Substitutions in a minibinder against a bacterial response regulatory domain-containing protein

The target was a bacterial response regulatory domain-containing protein.

Target sequence: MAGRKILVIDDSKVIRVRVREMLPPGNFEVLEAKDGKEGLEFVQKEHPNLIMLDFLLPKLSGWDVFQRIQADETLRRIPLVLMSGRKEEVTEKISEPFQYFEFIEKPFEKNQLISAIKLAFQKANLPRPPLSTPGTPAPTSAPAPQVSHAGDATDIAAIKAQMDTMQAELDALKKQVLQLKRFIQGKLK

Starting binder sequence: GPRRILRAIYNYELTQRIGVLHRLLMILIRIADENAEVNNREYKRMLRRALRFVRRMVRAGRRMQRANFPPDPRLERLFDYMMREVERLLRQ

A model of the two together, with the target as the first chain:
């Protein structure tokens, strides 16, 4: 279905399977690429809605794939999660804080993956300077009547903040209910 | 578009949270049924807290709708159902 394409670029089939298993229900179309060359080809041809990119890849490195994505005005706006077994491999190339993409260190659990995806969506919508490419023939699409990008980023950030607050409130209620249950069960005498 | 993935994630999370709230309400109802001497004030306080939580879920759904990735319509019906159940329990 349109809008549900997730591209996983990792030479480990175990990782690609684990990511697929960790995604919530939603009829996602998961595209898998086993190396950087295949991955970049899928980015360009399929226009995925989320990219999960391993930093160490055969043929075309994850760093090379990342750079090529960031050099394209359209592709760089796709939410992106970098994956690595060693964070230092990434920070040697890209200074923290990571402004427009998210990072996750392998191995990861489901909740870490979901959190990274949510942050990647938030960061991908942040306003950023245009690429310095005068005379690009392609600005024929008026930047979509997409409203201000600042407006979109604010909405996504506000929703995330509200969801996090709601979770904290549910956790507090759970604590109170369980405390009452223990008090009643433990000592009625 | 690209917000369908985010929509699916939040719909899933909201569904899980309704499930947790439902289980907590069942615990509270059982406590009240089995312990007539339980301080009704504490029971009602927890129900009022549950009501505030449901109202926040409704507000989150409206915000998602304004941001052009509305919640699953089934979730909106569940929000309404949960609100009515908590209000009913508060009236007892």
């Amino acid at each position: 279905m349109a809008g549900r394409k997730i591209l996983v670029i990792d030479d480990s089939k175990v990782i690609r399977v684990r990511v697929r298993e960790m995604l919530p229900p939603g009829n996602f179309e998961v595209l898998e690429a086993k190396d950087g060359k295949e991955g970049l080809e899928f980015v360009q041809k399929e226009h995925p809605n989320l990219i999960m990119l391993d930093f160490l890849l055969p043929k075309l490195s994850g760093w090379d794939v990342f750079q090529r994505i960031q050099a394209d005005e359209t592709l760089r706006r796709i939410p992106l999660v970098l994956m690595s077994g060693r964070k230092e491999e990434v920070t040697e190339k890209i200074s923290e804080p990571f402004q427009y993409f998210e990072f996750i260190e392998k191995p990861f659990e489901k909740n870490q993956l979901i959190s990274a995806i949510k942050l990647a969506f938030q960061k991908a919508n942040l306003p950023r300077p245009p690429l310095s490419t005068p005379g690009t023939p392609a600005p024929t699409s008026a930047p979509a009547p997409q409203v201000s990008h600042a407006g979109d980023a604010t909405d996504i950030a506000a929703i995330k903040a509200q969801m996090d607050t709601m979770q904290a409130e549910l956790d507090a209620l759970k604590k109170q209910v369980l405390q009452l249950k223990r008090f009643i069960q433990g000592k009625l005498k | 578009g690209p917000r369908r993935i985010l929509r699916a994630i939040y719909n899933y999370e909201l569904t899980q949270r309704i499930g947790v709230l439902h289980r907590l309400l069942m615990i509270l109802i059982r406590i009240a049924d089995e312990n007539a001497e339980v301080n009704n004030r504490e029971y009602k306080r927890m129900l009022r807290r549950a009501l505030r939580f449901v109202r926040r879920m409704v507000r989150a759904g409206r915000r998602m709708q304004r941001a052009n990735f509305p919640p699953d319509p089934r979730l909106e019906r569940l929000f309404d159902y949960m609100m009515r159940e908590v209000e009913r329990l508060l009236r007892q």

All structures and binding changes described here were computed predictions, not measurements.

1. V38Y, applied to the starting binder, yielded a far looser predicted complex. Binder Val38 lay in a loop with no lasting target contact, and with tyrosine there the binder could not be placed reliably. The ring may have been hard to accommodate, but no lost contact explained the result. The starting binder remained the template, meaning the best design so far and the basis of the next variant.

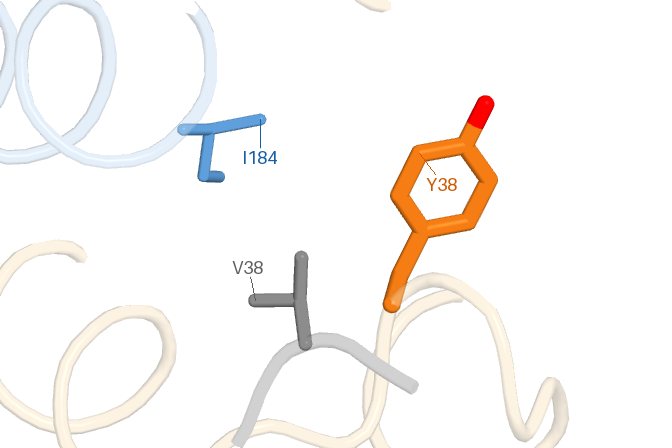
V38Y near target Ile184, overlaid on the earlier pose, with the old side chain gray, the new one orange and the target blue. Dashes in these pictures mark polar contacts in a single prediction; the description keeps to bonds found in a majority of the models.

2. Upon L6M/R59Q, the complex was predicted to form much less readily. Leu6, in the binder's first helix, had rested against target Lys118, Phe121 and Ile156, while Arg59, in the second, only grazed target Gln162. The variant had no dependable binding geometry and was dropped. Replacing a well-seated leucine with flexible methionine was the likelier cause, although neither substitution was tested alone.

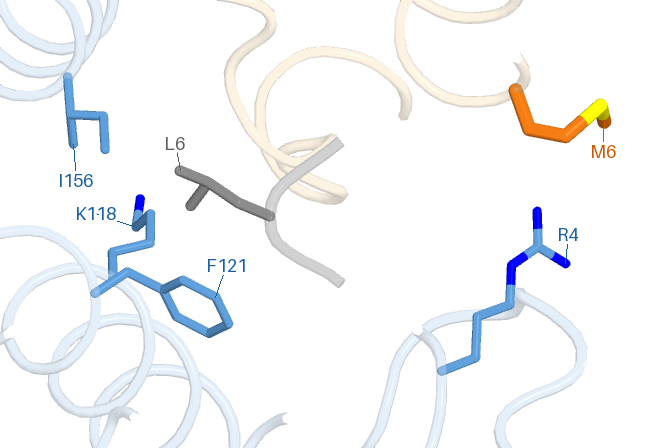
L6M overlaid on the earlier pose, with target Arg4, Lys118, Phe121 and Ile156.

3. In the presence of F53E, modelled binding appeared greatly diminished. Phe53, in the binder's second helix, had covered target Met166 and Leu170, whereas the variant's placement was uncertain. Glutamate removed nonpolar surface and may also have been repelled by nearby target Glu169. The template kept Phe53.

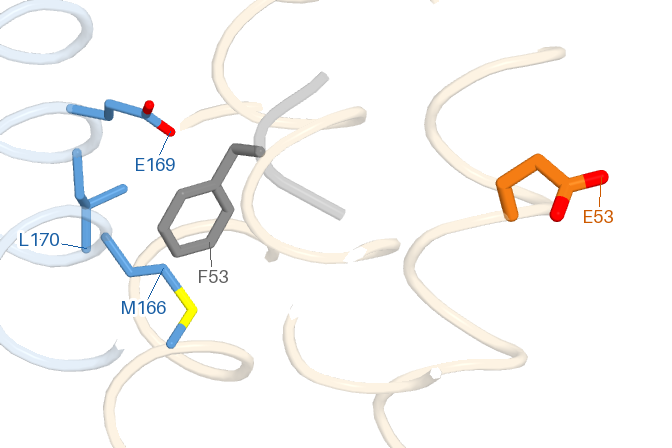
F53E overlaid on the earlier pose, with target Met166, Glu169 and Leu170.

4. Variant A8L brought a gain in predicted affinity and became the template. In the binder's first helix, Ala8 had reached only target Phe28, while leucine also met target Arg4 and Gly26. The larger side chain probably filled space that a methyl group left empty. Elsewhere, binder Tyr12 gained a hydrogen bond to target Lys110, and binder Arg17 lost its bond to the backbone of target Met163.

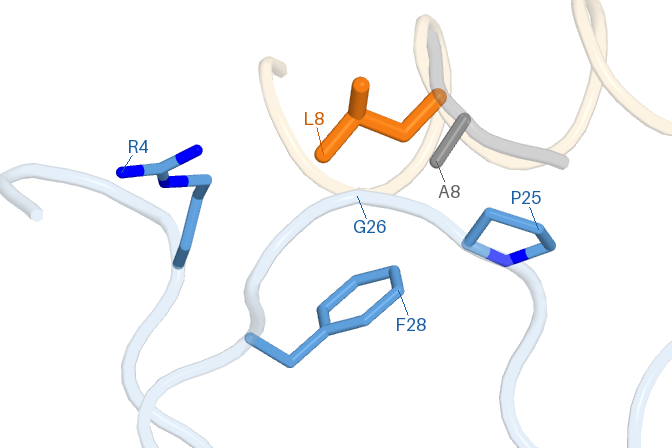
A8L with target Arg4, Pro25, Gly26 and Phe28.

5. Y12F, applied to the new template, yielded an equivalent predicted binder and was not retained. On the first helix, phenylalanine still lay against target Pro24 and Pro25, but gave up tyrosine's contact with target Ile114 and its hydrogen bond to target Lys110. The hydroxyl therefore seemed dispensable.

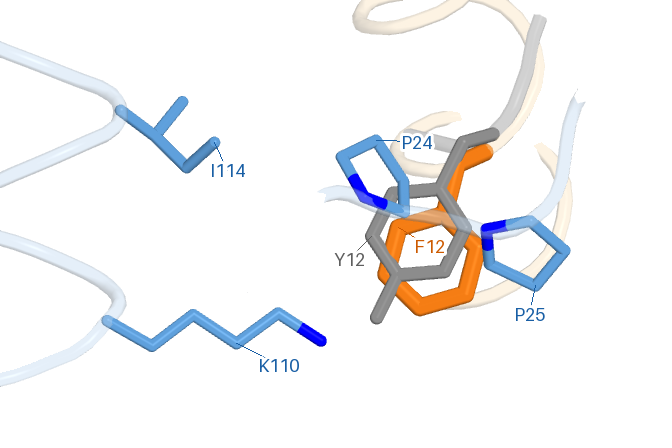
Y12F with target Pro24, Pro25, Lys110 and Ile114.

6. Upon P2H, the modelled complex formed far less readily. Pro2, in the binder's opening loop, had leaned on target His149. Histidine merely brushed target Phe121, and binder Arg3 lost contact with target Ala153. Proline restricts backbone motion and may have held this end in position, and it stayed in the template.

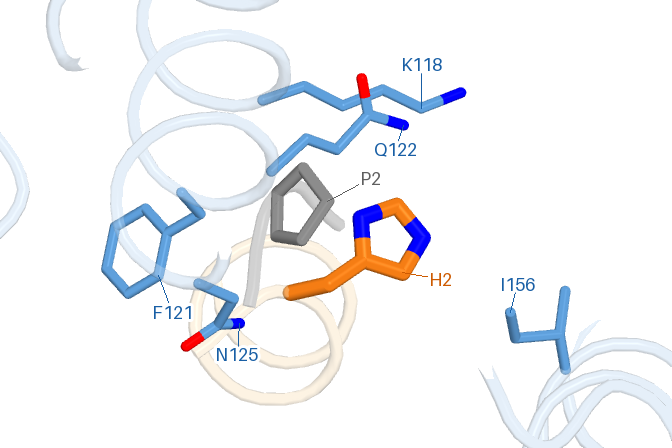
P2H with target Lys118, Phe121, Gln122, Asn125 and Ile156, the old binder overlaid on the new pose.

7. With F53R present, predicted binding appeared enhanced. In the current template, binder Phe53 lay against target Glu169, Ala172, Leu173 and Gln176. Arginine preserved most of this packing while adding a salt bridge to Glu169 and a hydrogen bond to Gln176. Together with F53E, this suggested a site suited to a nonpolar stem with a positive tip. The substitution was carried forward.

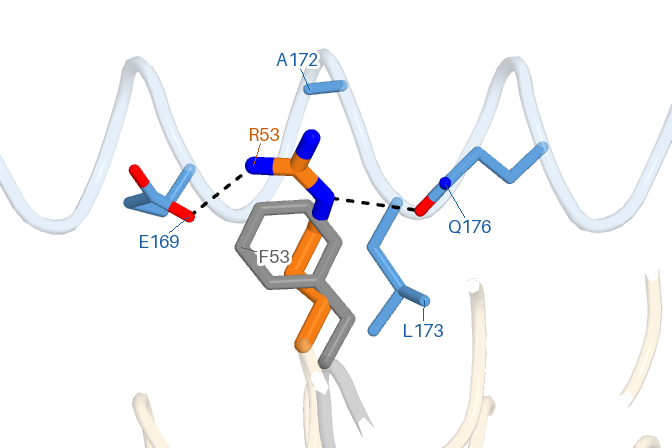
F53R with target Glu169, Ala172, Leu173 and Gln176.

8. Variant L14F showed a large loss of predicted affinity and was set aside. Leu14, in the binder's first helix, had nestled against target Met163 and Met166. No trustworthy arrangement emerged with phenylalanine, so the contacts could not establish a cause.

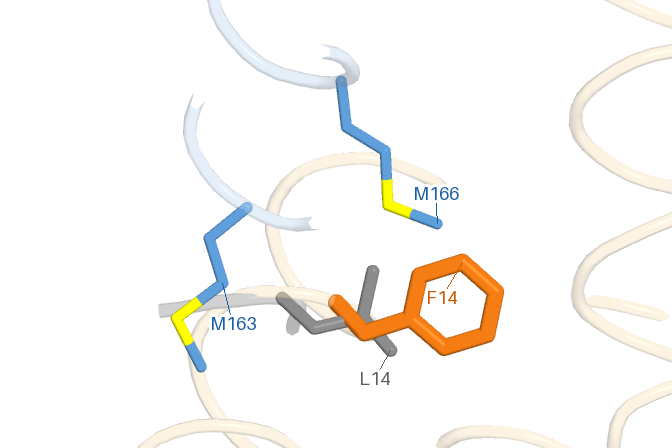
L14F with target Met163 and Met166.

9. R3Y/R4D yielded a tighter predicted binder, which became the template. In the binder's opening loop, Arg3 had only skimmed target Phe121 and His149. Tyrosine settled against target Phe121, Asp152, Ala153 and Ile156 and formed a hydrogen bond to Asn125. At the start of the first helix, aspartate kept the contact with target Gly3 and ended the close approach of binder Arg4 to the target's own Arg4. Both better packing and relief of charge repulsion were plausible, and their shares could not be separated.

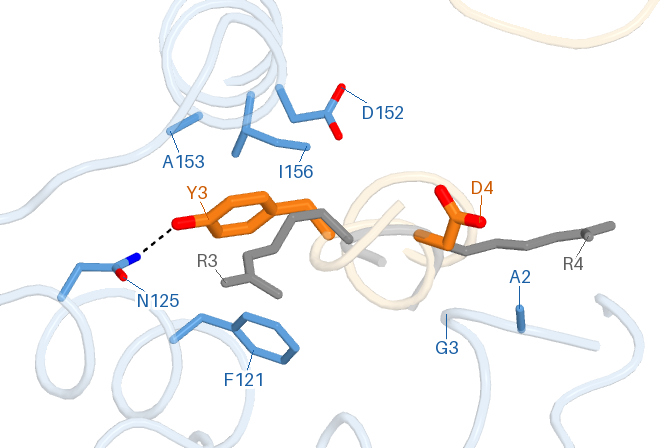
R3Y/R4D with target Ala2, Gly3, Phe121, Asn125, Asp152, Ala153 and Ile156.

10. Upon L14F/N40D, the complex was expected to form about as readily as before, and the template stood. Binder Phe14 met target Met163 and Met166 as leucine had, and loop residue Asp40 kept asparagine's contacts with target Phe183 and Leu188. Phenylalanine could thus fit at position 14, although the contacts did not explain the contrast with variant 8.

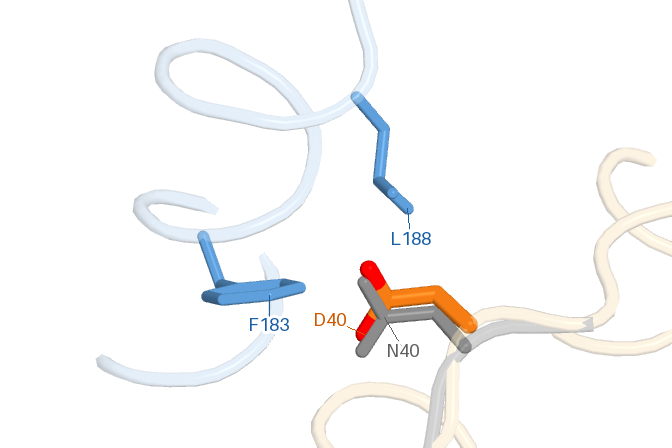
N40D with target Phe183 and Leu188.

11. In the presence of L28Y/Y43R, computed binding appeared essentially unaffected. In the binder's first helix, Leu28 had touched target Val177, while tyrosine also reached Leu173 and Leu180 and hydrogen-bonded to the target backbone. In the second helix, Arg43 retained target Phe183 and Ile184 but lost Leu180 and Leu188. Gains and losses may have cancelled, and neither substitution was kept.

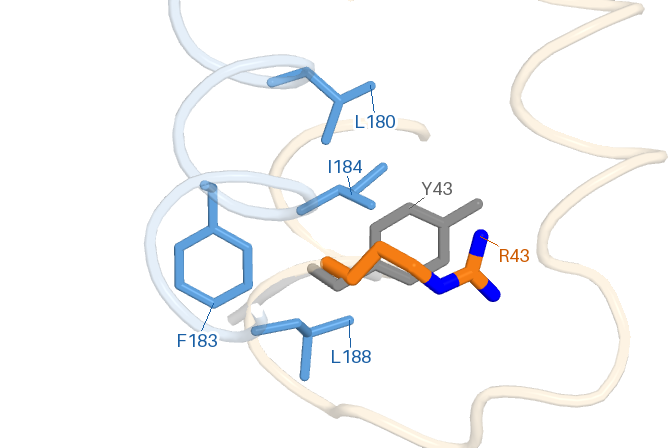
Y43R with target Leu180, Phe183, Ile184 and Leu188.

12. Variant Y3D/M57L lost predicted affinity and was discarded. Of tyrosine's partners, binder Asp3 kept its packing only with target Ile156, and it brought a negative charge close to target Asp152. In the second helix, Leu57 added target Met166 and Leu173 to methionine's contacts with Glu169 and Leu170. Position 3 was therefore the more probable source of the loss, though it was not isolated.

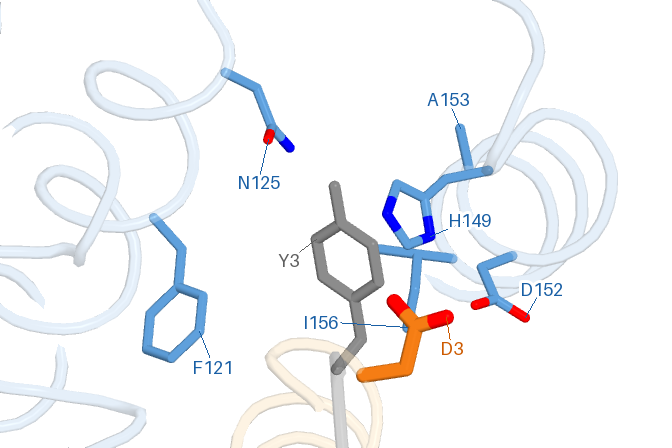
Y3D with target Phe121, Asn125, His149, Asp152, Ala153 and Ile156.

13. M64S yielded a binder predicted to be about equal to the template, and was not adopted. Met64, in the binder's second helix, had lain along target Ile159, Gln162 and Met163. Serine exchanged that packing for a hydrogen bond to Gln162, suggesting either that the bond compensated or that methionine had contributed little.

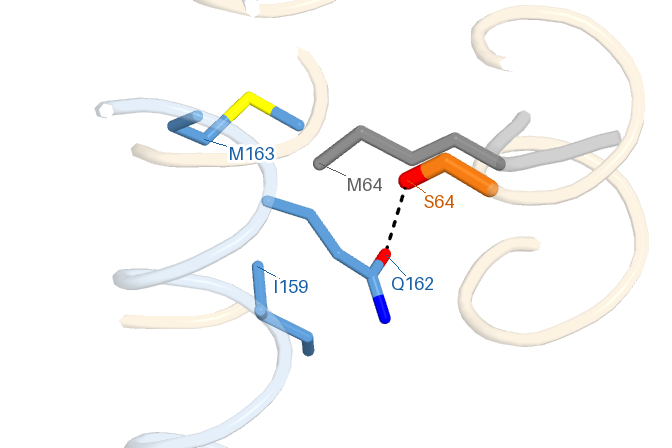
M64S with target Ile159, Gln162 and Met163.

14. Upon Y10F/Y12L, the predicted complex formed much less readily, so both first-helix tyrosines stayed. Binder Phe10 preserved the contacts with target Lys118, Ile159, Lys160 and Met163. Binder Leu12 kept target Pro24 but lost Pro25 and the hydrogen bond to Lys110, while binder Ile9 parted from target Pro24 and Ile114. Since Y12F had been tolerated earlier, loss of the ring at position 12 was a reasonable explanation, but a role for Y10F could not be excluded.

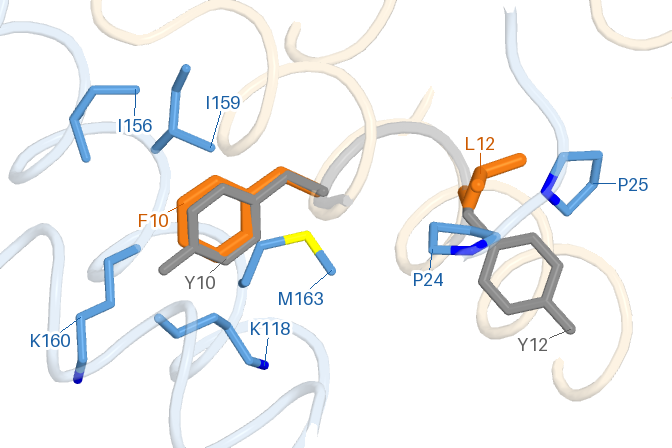
Y10F/Y12L with target Pro24, Pro25, Lys118, Ile156, Ile159, Lys160 and Met163.

15. With L14F/N35L present, modelled binding appeared little changed, and the template was kept. Binder Phe14 again took over leucine's contacts with target Met163 and Met166. Farther along the first helix, Asn35 had scarcely reached target Ile184, and leucine found no stable partner. As in variant 10, binder Arg17 gained a hydrogen bond to the backbone of target Met163 and binder Met64 lost target Ile159, so the ring seemed to redistribute contacts without net benefit.

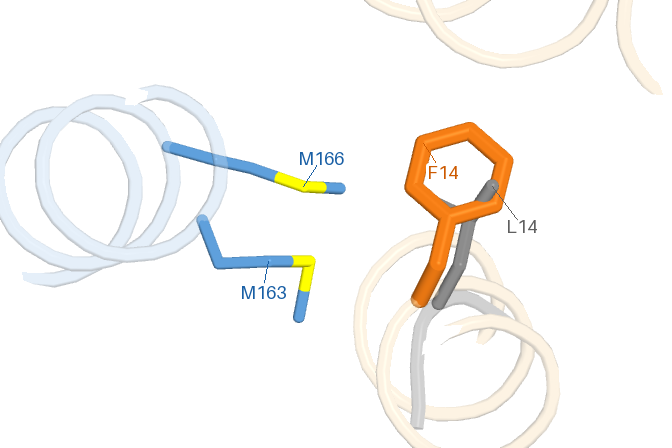
L14F beside target Met163 and Met166.

The best design overall was variant 9, which carried R3Y/R4D/A8L/F53R. It was predicted to bind far better than the starting binder, and its interface was modelled with confidence.

Final binder sequence: GPYDILRLIYNYELTQRIGVLHRLLMILIRIADENAEVNNREYKRMLRRALRRVRRMVRAGRRMQRANFPPDPRLERLFDYMMREVERLLRQ

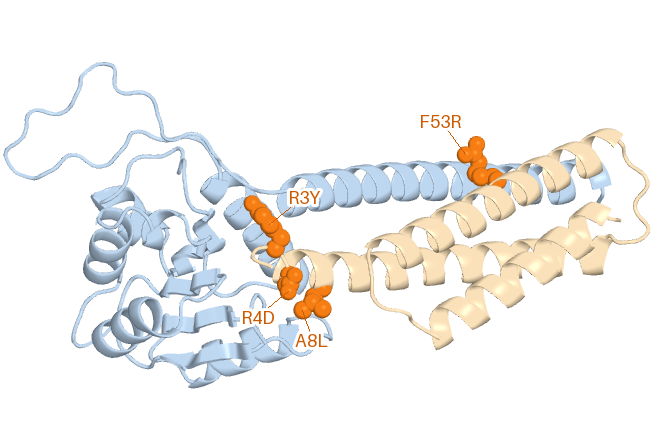
The final complex, with the target pale blue, the binder pale orange and side chains that differ from the start as orange spheres.

The predictions favored a largely nonpolar interface running along both binder helices. Binder Ile5, Leu6, Leu8 and Ile9 covered the surface around target Phe28, Ile114 and Phe121, with leucine preferred to alanine at position 8. Binder Tyr10, Leu14, Leu24, Leu28, Tyr43 and Met57 followed the long target helix from Ile159 to Ile184. Charge complemented this packing, most clearly with arginine at binder position 53 facing target Glu169. Tyrosine at position 3 and aspartate at position 4 were favored as a pair, and the results supported keeping binder Pro2 and, less directly, Leu6 and an aromatic ring at position 12.

The predictions disfavored glutamate at binder position 53, histidine at 2 and tyrosine at 38, and probably also like charges beside target Arg4 or Asp152. Phenylalanine at binder position 14 never accompanied an improvement, leaving leucine the safer choice, whereas position 64 accepted either methionine or a small polar serine.